User: Which surface does this 94-residue minibinder cover on LivF, the ATP-binding protein of a bacterial high-affinity branched-chain amino acid transporter?

Target: MPILADSTPLLSIDAIDVHYGAVQALYGVSLAVHAGEVVSVLGGNASGKSTTLKSVLGLVSPTRGRIRLDGREIHGRRPADVIDLGLASVPEGRRVFPAMSVEENLLLGAYPRRKEKAAIAQDLAEVFEVFPRLAERRAQAAGTLSGGEQQMLALGRAWLRRGRLVCIDEPSMGLSPRFVDTVYDVLFRWKAAGQTILLVEQNARIALELADRAYVLQHGHVVLAGNAADLAADPAVQRAYLGAA

Starting binder: DDEEIKEKIQKFLEKFLKGLIKDFYDDDDDDDDDDEEDKARDELFDFLIYAWMQLQFADPDEIAEILRELKKKLRKLFKSGFFKDDEAFRAFLN

This is the structural model for those sequences.
């Protein structure tokens, strides 16, 4: 069945301004993510893409504008309240708890739903099926994993939250091409399962292959927006972000 | 020095989170009794994850503020009786 044009988005960002002291990082930024949709936010360094995601997560408060999750205003709320509304995140840089084991790191993702023990056991088994290298190392301290394995761990942890929205911050950064392929194979699996995703990514080519729609940020402004296929075919996008032949 | 403080906060956060996961598996006593205690654990978990996320993005001068807020929150929970016998918690506060 088609999505109704007047359906309320799961996430809406409405004209937010964000400042770090006297420096303005976002200028009237708007975007929306509908349930079941994968939306990518693209841009180079200092474009505002990570600030946009931090604003959704409650790590930065907008100085103007509004953010709504599932119809409820979340701008200015504590991150605890945002997490309780069903938000999961995969932070930039393979953020794991290095002295905790692989399995312990994964179970942190499930902690908000900890009373669902049978469902968690099933979801954990699924994570180990998708990431057999993590299964082999489930008792191993996460700090001893390779960077690519740590990124797999961060993804598995976010999956175990079973959140309505997963926010992902540059999941391919610093990874070898083999691990980039592995990351995106998992994200395509999540998309096929109907997971709602807000993805921040500098690698425009593969991010546009995954996304349904995308926004391109430059110097804190949304400069392009549209269907991912249309953006991937746009000559300006190809020249600026895709390495035109 | 700032990296040493950051590492101490990181190790502390890991110890507390590991303790919460251990309590999560101790099923027999907790499920029957106290929604207020469950809310306190949820609030502590969310606060620890938020502190951890802030620490990942903090400039050196922000690390002290993160530490101050963490100590303030943990002192409140300790006074309420939530952390009766946690030596690591007491050592961190001192």
């Amino acid at each position: 069945m088609p999505i109704l044009a007047d359906s309320t988005p799961l996430l809406s960002i409405d004209a937010i301004d964000v400042h770090y002291g006297a420096v303005q990082a976002l200028y009237g930024v708007s975007l929306a993510v509908h349930a079941g949709e994968v939306v990518s936010v693209l841009g180079g360094n200092a474009s505002g893409k990570s600030t946009t995601l931090k604003s959704v997560l409650g790590l930065v408060s907008p100085t103007r504008g509004r953010i709504r999750l599932d119809g409820r205003e979340i701008h200015g709320r504590r991150p605890a309240d945002v997490i309780d509304l069903g938000l999961a995140s995969v932070p930039e840089g393979r953020r794991v708890f290095p002295a905790m084991s692989v399995e312990e790191n994964l179970l942190l993702g499930a902690y908000p739903r900890r009373k669902e023990k049978a469902a968690i056991a099933q979801d954990l088994a699924e994570v180990f099926e998708v990431f057999p290298r993590l299964a082999e190392r489930r008792a191993q301290a996460a700090g001893t994993l390779s960077g690519g394995e740590q990124q797999m761990l961060a993804l598995g942890r976010a999956w175990l939250r079973r959140g309505r929205l997963v926010c992902i911050d540059e999941p391919s950064m610093g990874l070898s091409p083999r691990f980039v392929d592995t990351v995106y194979d998992v994200l395509f699996r999540w998309k096929a399962a109907g997971q709602t995703i807000l993805l921040v990514e500098q690698n425009a080519r593969i991010a546009l292959e995954l996304a349904d729609r995308a926004y391109v940020l430059q110097h804190g402004h949304v400069v392009l927006a549209g269907n991912a296929a249309d953006l991937a075919a746009d000559p300006a996008v190809q020249r600026a972000y895709l390495g035109a032949a | 020095d700032d990296e040493e403080i950051k590492e101490k906060i990181q190790k502390f956060l890991e110890k507390f989170l590991k303790g919460l996961i251990k309590d999560f598996y101790d099923d027999d006593d907790d499920d029957d009794d106290d929604d207020e205690e469950d809310k306190a654990r949820d609030e502590l978990f969310d606060f620890l994850i938020y502190a951890w996320m802030q620490l990942q993005f903090a400039d050196p001068d922000e690390i002290a503020e993160i530490l101050r807020e963490l100590k303030k929150k943990l002192r409140k929970l300790f006074k309420s009786g939530f952390f009766k016998d946690d030596e690591a918690f007491r050592a961190f506060l001192n």

Advisor: Two binder helices lie across a patch of LivF helices and loops, where nonpolar and charged side chains mingle. All structures and outcomes here are computed, so they are plausible but unmeasured.

User: Binder Glu14 touches target Phe97, Pro98 and Ala99, hydrogen-bonding to Ala99's backbone; binder Trp52 covers target Arg95, Val96 and Phe97. What's the verdict on phenylalanine in place of Glu14 with glutamate in place of Trp52?

Advisor: Unfavorable: weaker predicted binding. Phe14 touches target Ala99 and Met100 without the hydrogen bond. Glu52 keeps Phe97 and pairs with target Arg157, but covers less. Either loss could matter, and the starting design remains the current lead.

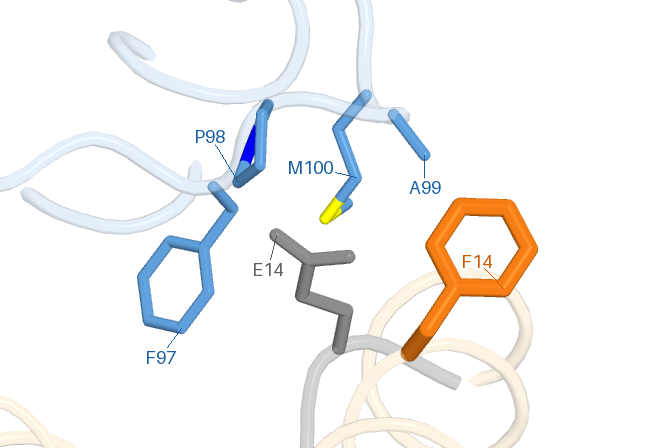
Phenylalanine (orange) in place of binder Glu14 (gray), with target Phe97, Pro98, Ala99 and Met100 (blue). Each close-up shows one of several predicted models, with close polar atoms joined by dashes; the text counts only contacts that most of the models share.

User: Binder Asp46 touches target Ala80 and Ile83, near Asp84. Does asparagine in its place compromise recognition?

Advisor: No, predicted recognition improves. Asn46 keeps both contacts and hydrogen-bonds to Asp84 and Ala80's backbone. The neutral amide probably turns repulsion between two carboxylates into attraction. This variant becomes the current lead.

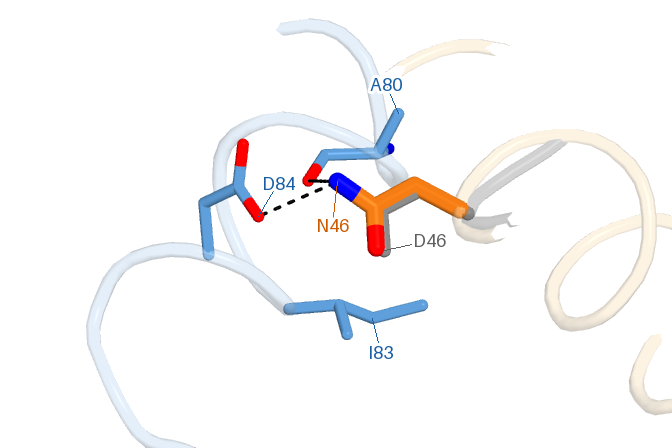
Asparagine in place of Asp46, with target Ala80, Ile83 and Asp84.

User: Binder Leu17 rests against target Phe97 and Leu108. Is serine in its place harmful or helpful?

Advisor: Harmful, in the model. Ser17 touches Leu108 and target Met100 but leaves Phe97. A small polar side chain probably fills this greasy patch poorly.

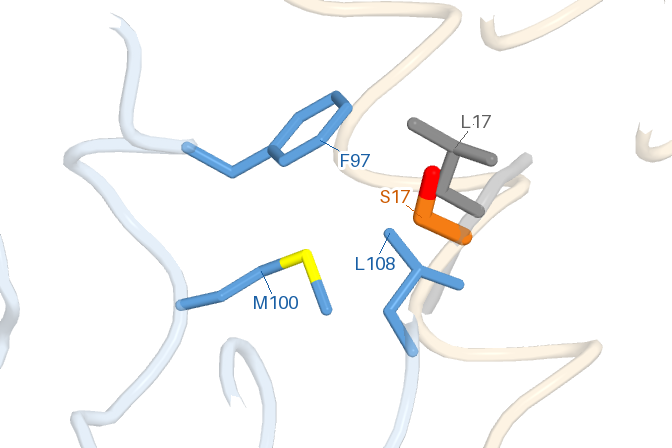
Serine in place of Leu17, with target Phe97, Met100 and Leu108.

User: Binder Phe24 meets target Arg114, Lys117 and Ile120. How does tyrosine in its place rate?

Advisor: Neutral, as computed. Tyr24 hydrogen-bonds to Arg114's backbone but loses Ile120, perhaps an even trade. The current lead keeps phenylalanine.

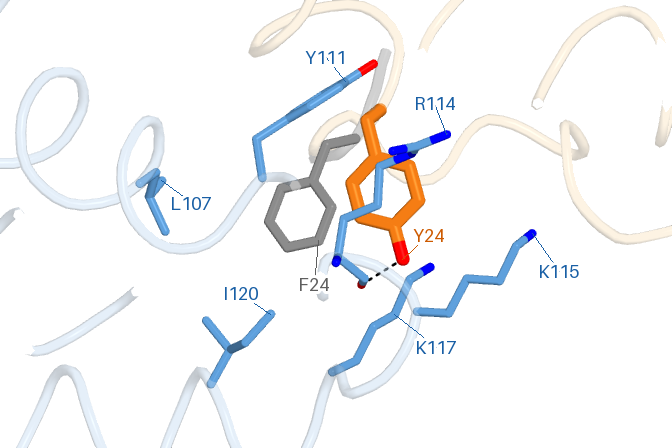
Tyrosine in place of Phe24, with target Arg114, Lys117 and Ile120.

User: Binder Tyr50 lies on target Leu59 and Pro79. Should I expect tryptophan in its place to change binding?

Advisor: Expect binding to stay intact. Trp50 keeps only Pro79, so the larger ring apparently adds nothing. Tyrosine stays.

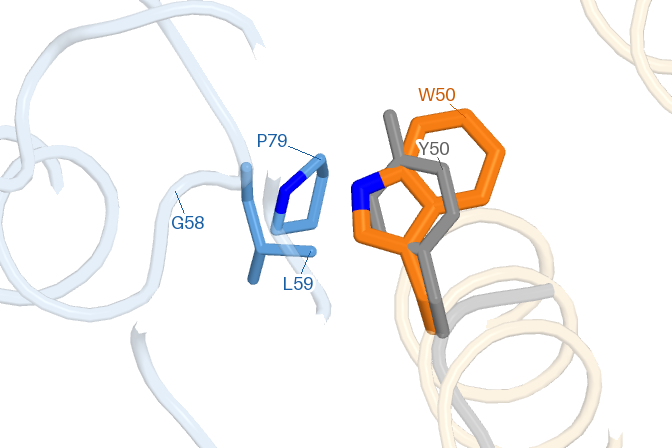
Tryptophan in place of Tyr50, with target Gly58, Leu59 and Pro79.

User: Binder Asn46 engages target Ala80, Ile83 and Asp84; binder Gln56 touches target Arg94. What's the verdict on proline in place of Asn46 with tyrosine in place of Gln56?

Advisor: Unfavorable: much weaker predicted binding. Pro46 only touches Ala80, while Tyr56 contacts target Arg95. Proline cannot donate asparagine's hydrogen bonds and may distort the helix, though neither substitution is isolated here.

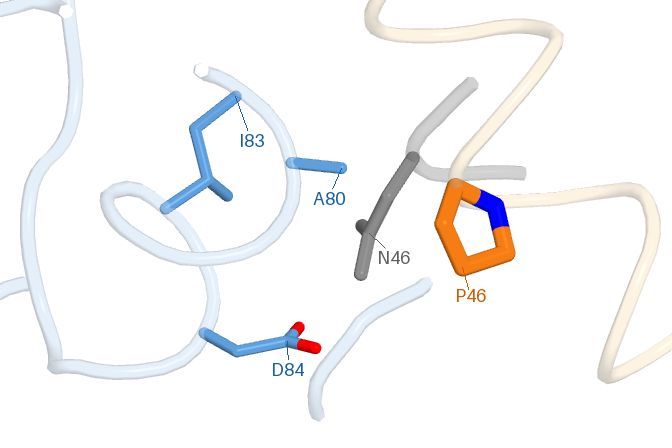
Proline in place of Asn46, with target Ala80, Ile83 and Asp84.

User: In the binder's loop, Asp27's backbone hydrogen-bonds to target Lys117; binder Gln54 grazes target Leu59. Does asparagine in place of Asp27 with glutamate in place of Gln54 compromise recognition?

Advisor: Yes, predicted recognition suffers. Asn27 keeps the bond, Glu54 has no lasting partner, and binder Asn46 and Tyr50 lose some contacts. The effect may be indirect.

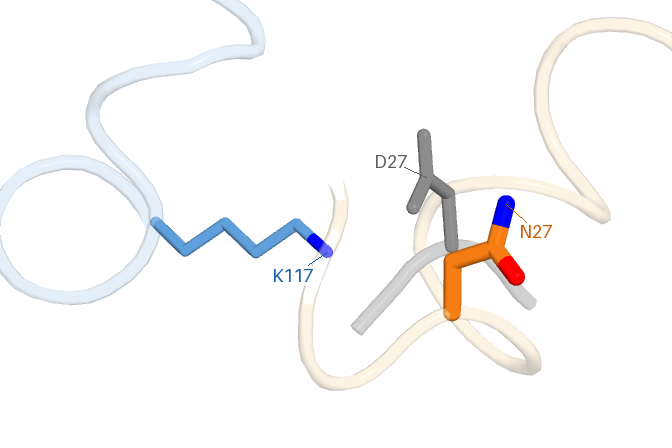
Asparagine in place of Asp27, with target Lys117.

User: Binder Asp38 forms salt bridges with target Arg114 and Lys115. Is histidine in its place harmful or helpful?

Advisor: Harmful to the modelled complex. His38 only hydrogen-bonds to Arg114. This positive patch probably prefers a negative partner.

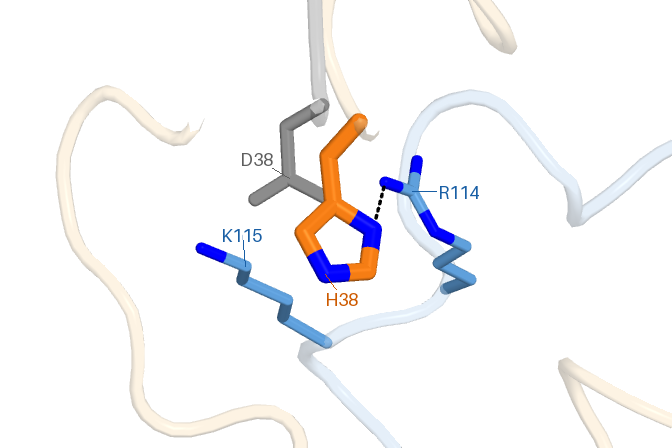
Histidine in place of Asp38, with target Arg114 and Lys115.

User: Binder Asp42 also pairs with target Arg114. Rate alanine in its place: helps, hurts or neutral?

Advisor: Neutral, by prediction. Ala42 just brushes target Tyr111 and Arg114. The bridge may be dispensable because binder Asp38 already engages that arginine. The current lead retains Asp42.

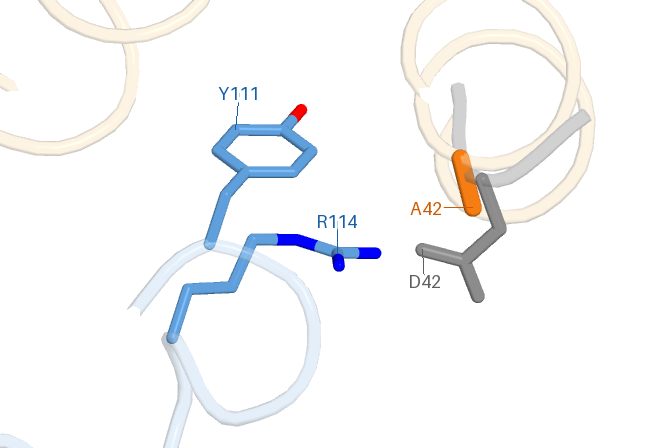
Alanine in place of Asp42, with target Tyr111 and Arg114.

User: Binder Leu17 contacts target Phe97 and Leu108; binder Tyr50 contacts target Leu59 and Pro79. Should asparagine in place of Leu17 with phenylalanine in place of Tyr50 change binding?

Advisor: Expect a large change for the worse. Asn17 trades Phe97 for target Met100, and Phe50 loses Leu59. As with serine, polarity at position 17 seems costly, but Phe50 may contribute.

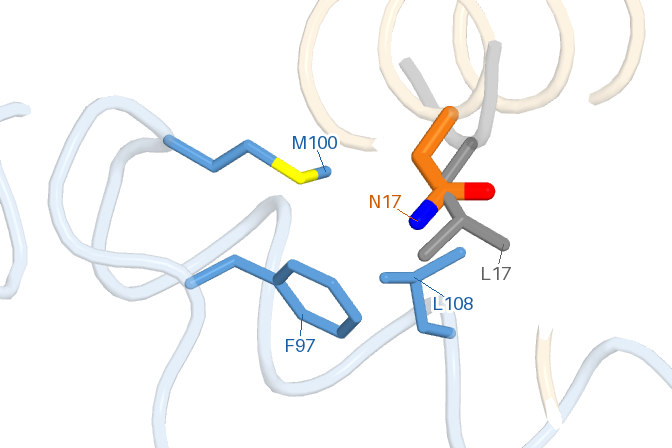
Asparagine in place of Leu17, with target Phe97, Met100 and Leu108.

User: Binder Glu14 bonds to target Ala99 and touches Phe97 and Met100; binder Asp28 skims target Lys117. What's the verdict on tyrosine in place of Glu14 with histidine in place of Asp28?

Advisor: Unfavorable: weaker computed binding. Tyr14 keeps the packing without the hydrogen bond, and His28 has no stable contact. Losing that bond or either negative charge could be responsible.

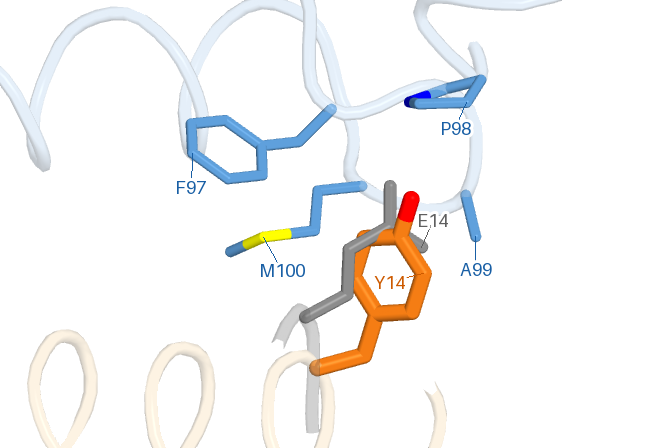
Tyrosine in place of Glu14, with target Phe97, Ala99 and Met100.

User: Binder Phe57 sits against target Lys54 and Leu59. Does tryptophan in its place compromise recognition?

Advisor: No, predicted recognition is essentially unaffected. Trp57 adds target Leu57 and Pro91, plus a hydrogen bond to Asp169. The contacts don't explain the lack of gain. Phenylalanine stays.

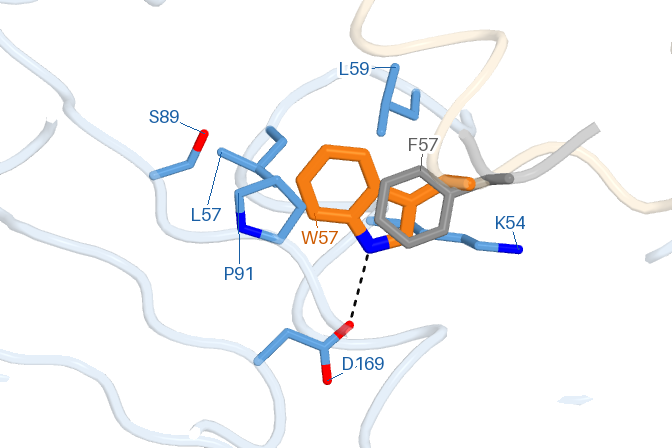
Tryptophan in place of Phe57, with target Lys54, Leu59, Pro91 and Asp169.

User: Binder Phe45 nestles among target Leu108, Tyr111 and Pro112; binder Tyr50 still meets target Leu59 and Pro79. Is threonine in place of Phe45 with phenylalanine in place of Tyr50 harmful or helpful?

Advisor: Very harmful, the model suggests. Thr45 retains only Tyr111, and Phe50 only Pro79. Threonine probably leaves a nonpolar gap, but both variants containing Phe50 fare badly, so the blame may be shared.

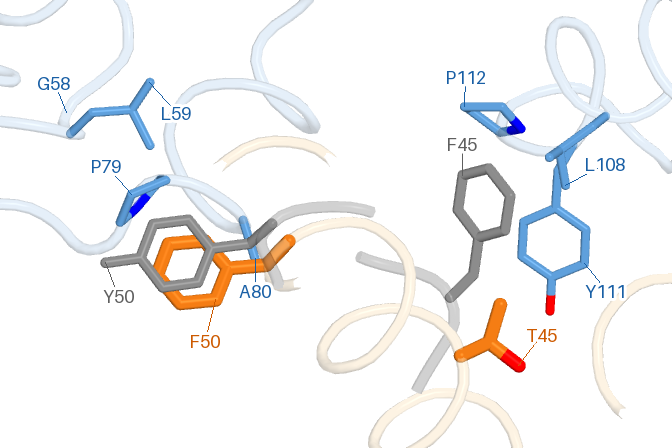
Threonine in place of Phe45 and phenylalanine in place of Tyr50, with target Leu59, Pro79, Leu108, Tyr111 and Pro112.

User: How does asparagine in place of Asp27, whose backbone bonds to target Lys117, rate alone?

Advisor: Neutral in the prediction, and not carried forward. Asn27 only grazes Lys117, so that bond seems expendable. This points to Glu54, alone or in combination, as the earlier pair's problem.

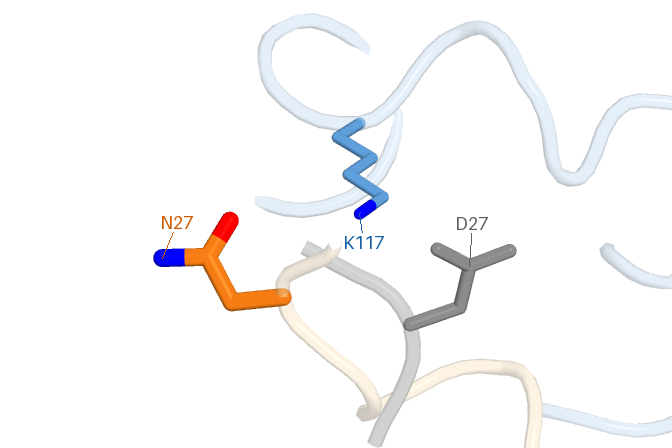
Asparagine in place of Asp27, with target Lys117.

User: Binder Glu14 lies along target Phe97, Ala99 and Met100; binder Ile49 brushes target Ile83 and Phe97. Should arginine in place of Glu14 with phenylalanine in place of Ile49 change binding?

Advisor: Expect a change for the worse. Arg14 keeps the Ala99 bond and pairs with target Glu104; Phe49 reaches target Phe97, Leu108 and Arg157. However, the binder shifts, its Leu17 leaving Phe97 and its Lys18 leaving Glu104. The added bulk may displace useful contacts.

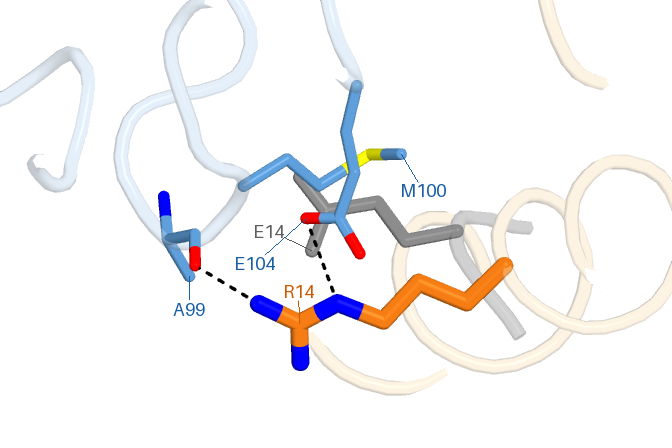
Arginine in place of Glu14, with the old binder overlaid on the new pose beside target Ala99, Met100 and Glu104.

User: Binder Ile49 scarcely reaches target Ile83 and Phe97; binder Phe57 touches target Lys54 and Leu59. What's the verdict on methionine in place of Ile49 with tyrosine in place of Phe57?

Advisor: Favorable: stronger predicted binding. Met49 settles against Phe97. Tyr57 adds target Pro91 and hydrogen-bonds to target Asp169 and Glu92's backbone. Flexible methionine may fit better while the hydroxyl anchors the ring, but neither earns sole credit. Both enter the current lead.

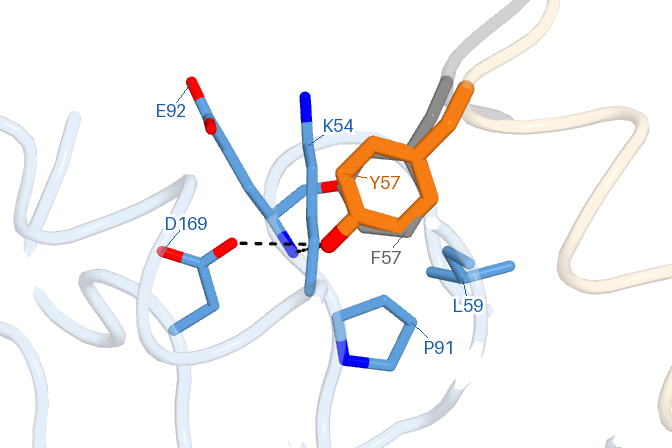
Tyrosine in place of Phe57, with target Lys54, Leu59, Pro91, Glu92 and Asp169.

User: Binder Gln56 now only grazes target Arg94. Does alanine in its place compromise recognition?

Advisor: No, modelled recognition is about the same. Ala56 touches target Arg95 and bonds to it through its own backbone, suggesting the longer side chain is unnecessary. The current lead is unchanged.

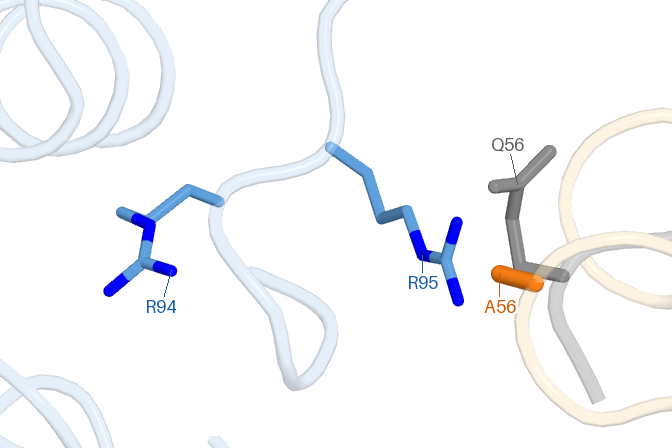
Alanine in place of Gln56, with target Arg94 and Arg95.

User: Binder Glu14 still engages target Phe97, Ala99 and Met100; binder Arg41 skims target Tyr111 and Arg114. Is glycine in place of Glu14 with isoleucine in place of Arg41 harmful or helpful?

Advisor: Predicted to be very harmful. Ile41 rests on Tyr111, but Gly14 merely brushes Met100. Glycine gives up packing and the Ala99 bond and may loosen the helix, although isoleucine's share is unknown.

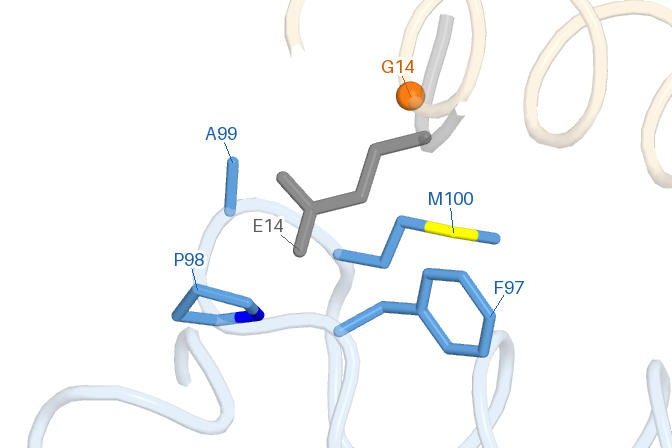
Glycine in place of Glu14, with target Phe97, Ala99 and Met100.

User: Which design comes out best, and what does this target want?

Advisor: The best carries asparagine in place of Asp46, methionine in place of Ile49 and tyrosine in place of Phe57. It is predicted to be far better than the start, with a confidently modelled interface.

Final binder: DDEEIKEKIQKFLEKFLKGLIKDFYDDDDDDDDDDEEDKARDELFNFLMYAWMQLQYADPDEIAEILRELKKKLRKLFKSGFFKDDEAFRAFLN

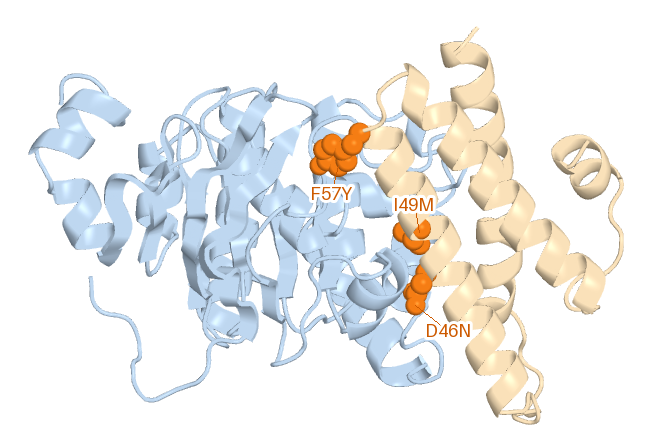
The final complex, with the target pale blue, the binder pale orange and the substituted side chains as orange spheres.

The predictions favor a nonpolar center, with binder Leu17, Phe45, Met49 and Trp52 covering the target around Phe97, Leu108 and Tyr111. Around it, they favor matched polar groups on the binder: Glu14 at target Ala99's backbone, acidic Asp38 facing target Arg114 and Lys115, neutral Asn46 beside target Asp84, and Tyr57 reaching target Glu92 and Asp169. Binder position 50 accepts tyrosine or tryptophan, and positions 24, 27, 42 and 56 each tolerate the single substitution tried.

They disfavor a small polar residue at binder position 17, losing the charge at 38, and an acid at 46. Less certainly, since the evidence comes from paired substitutions, they argue against replacing Glu14, shrinking Phe45 or Trp52, or introducing proline at 46, phenylalanine at 49 or 50, or glutamate at 54.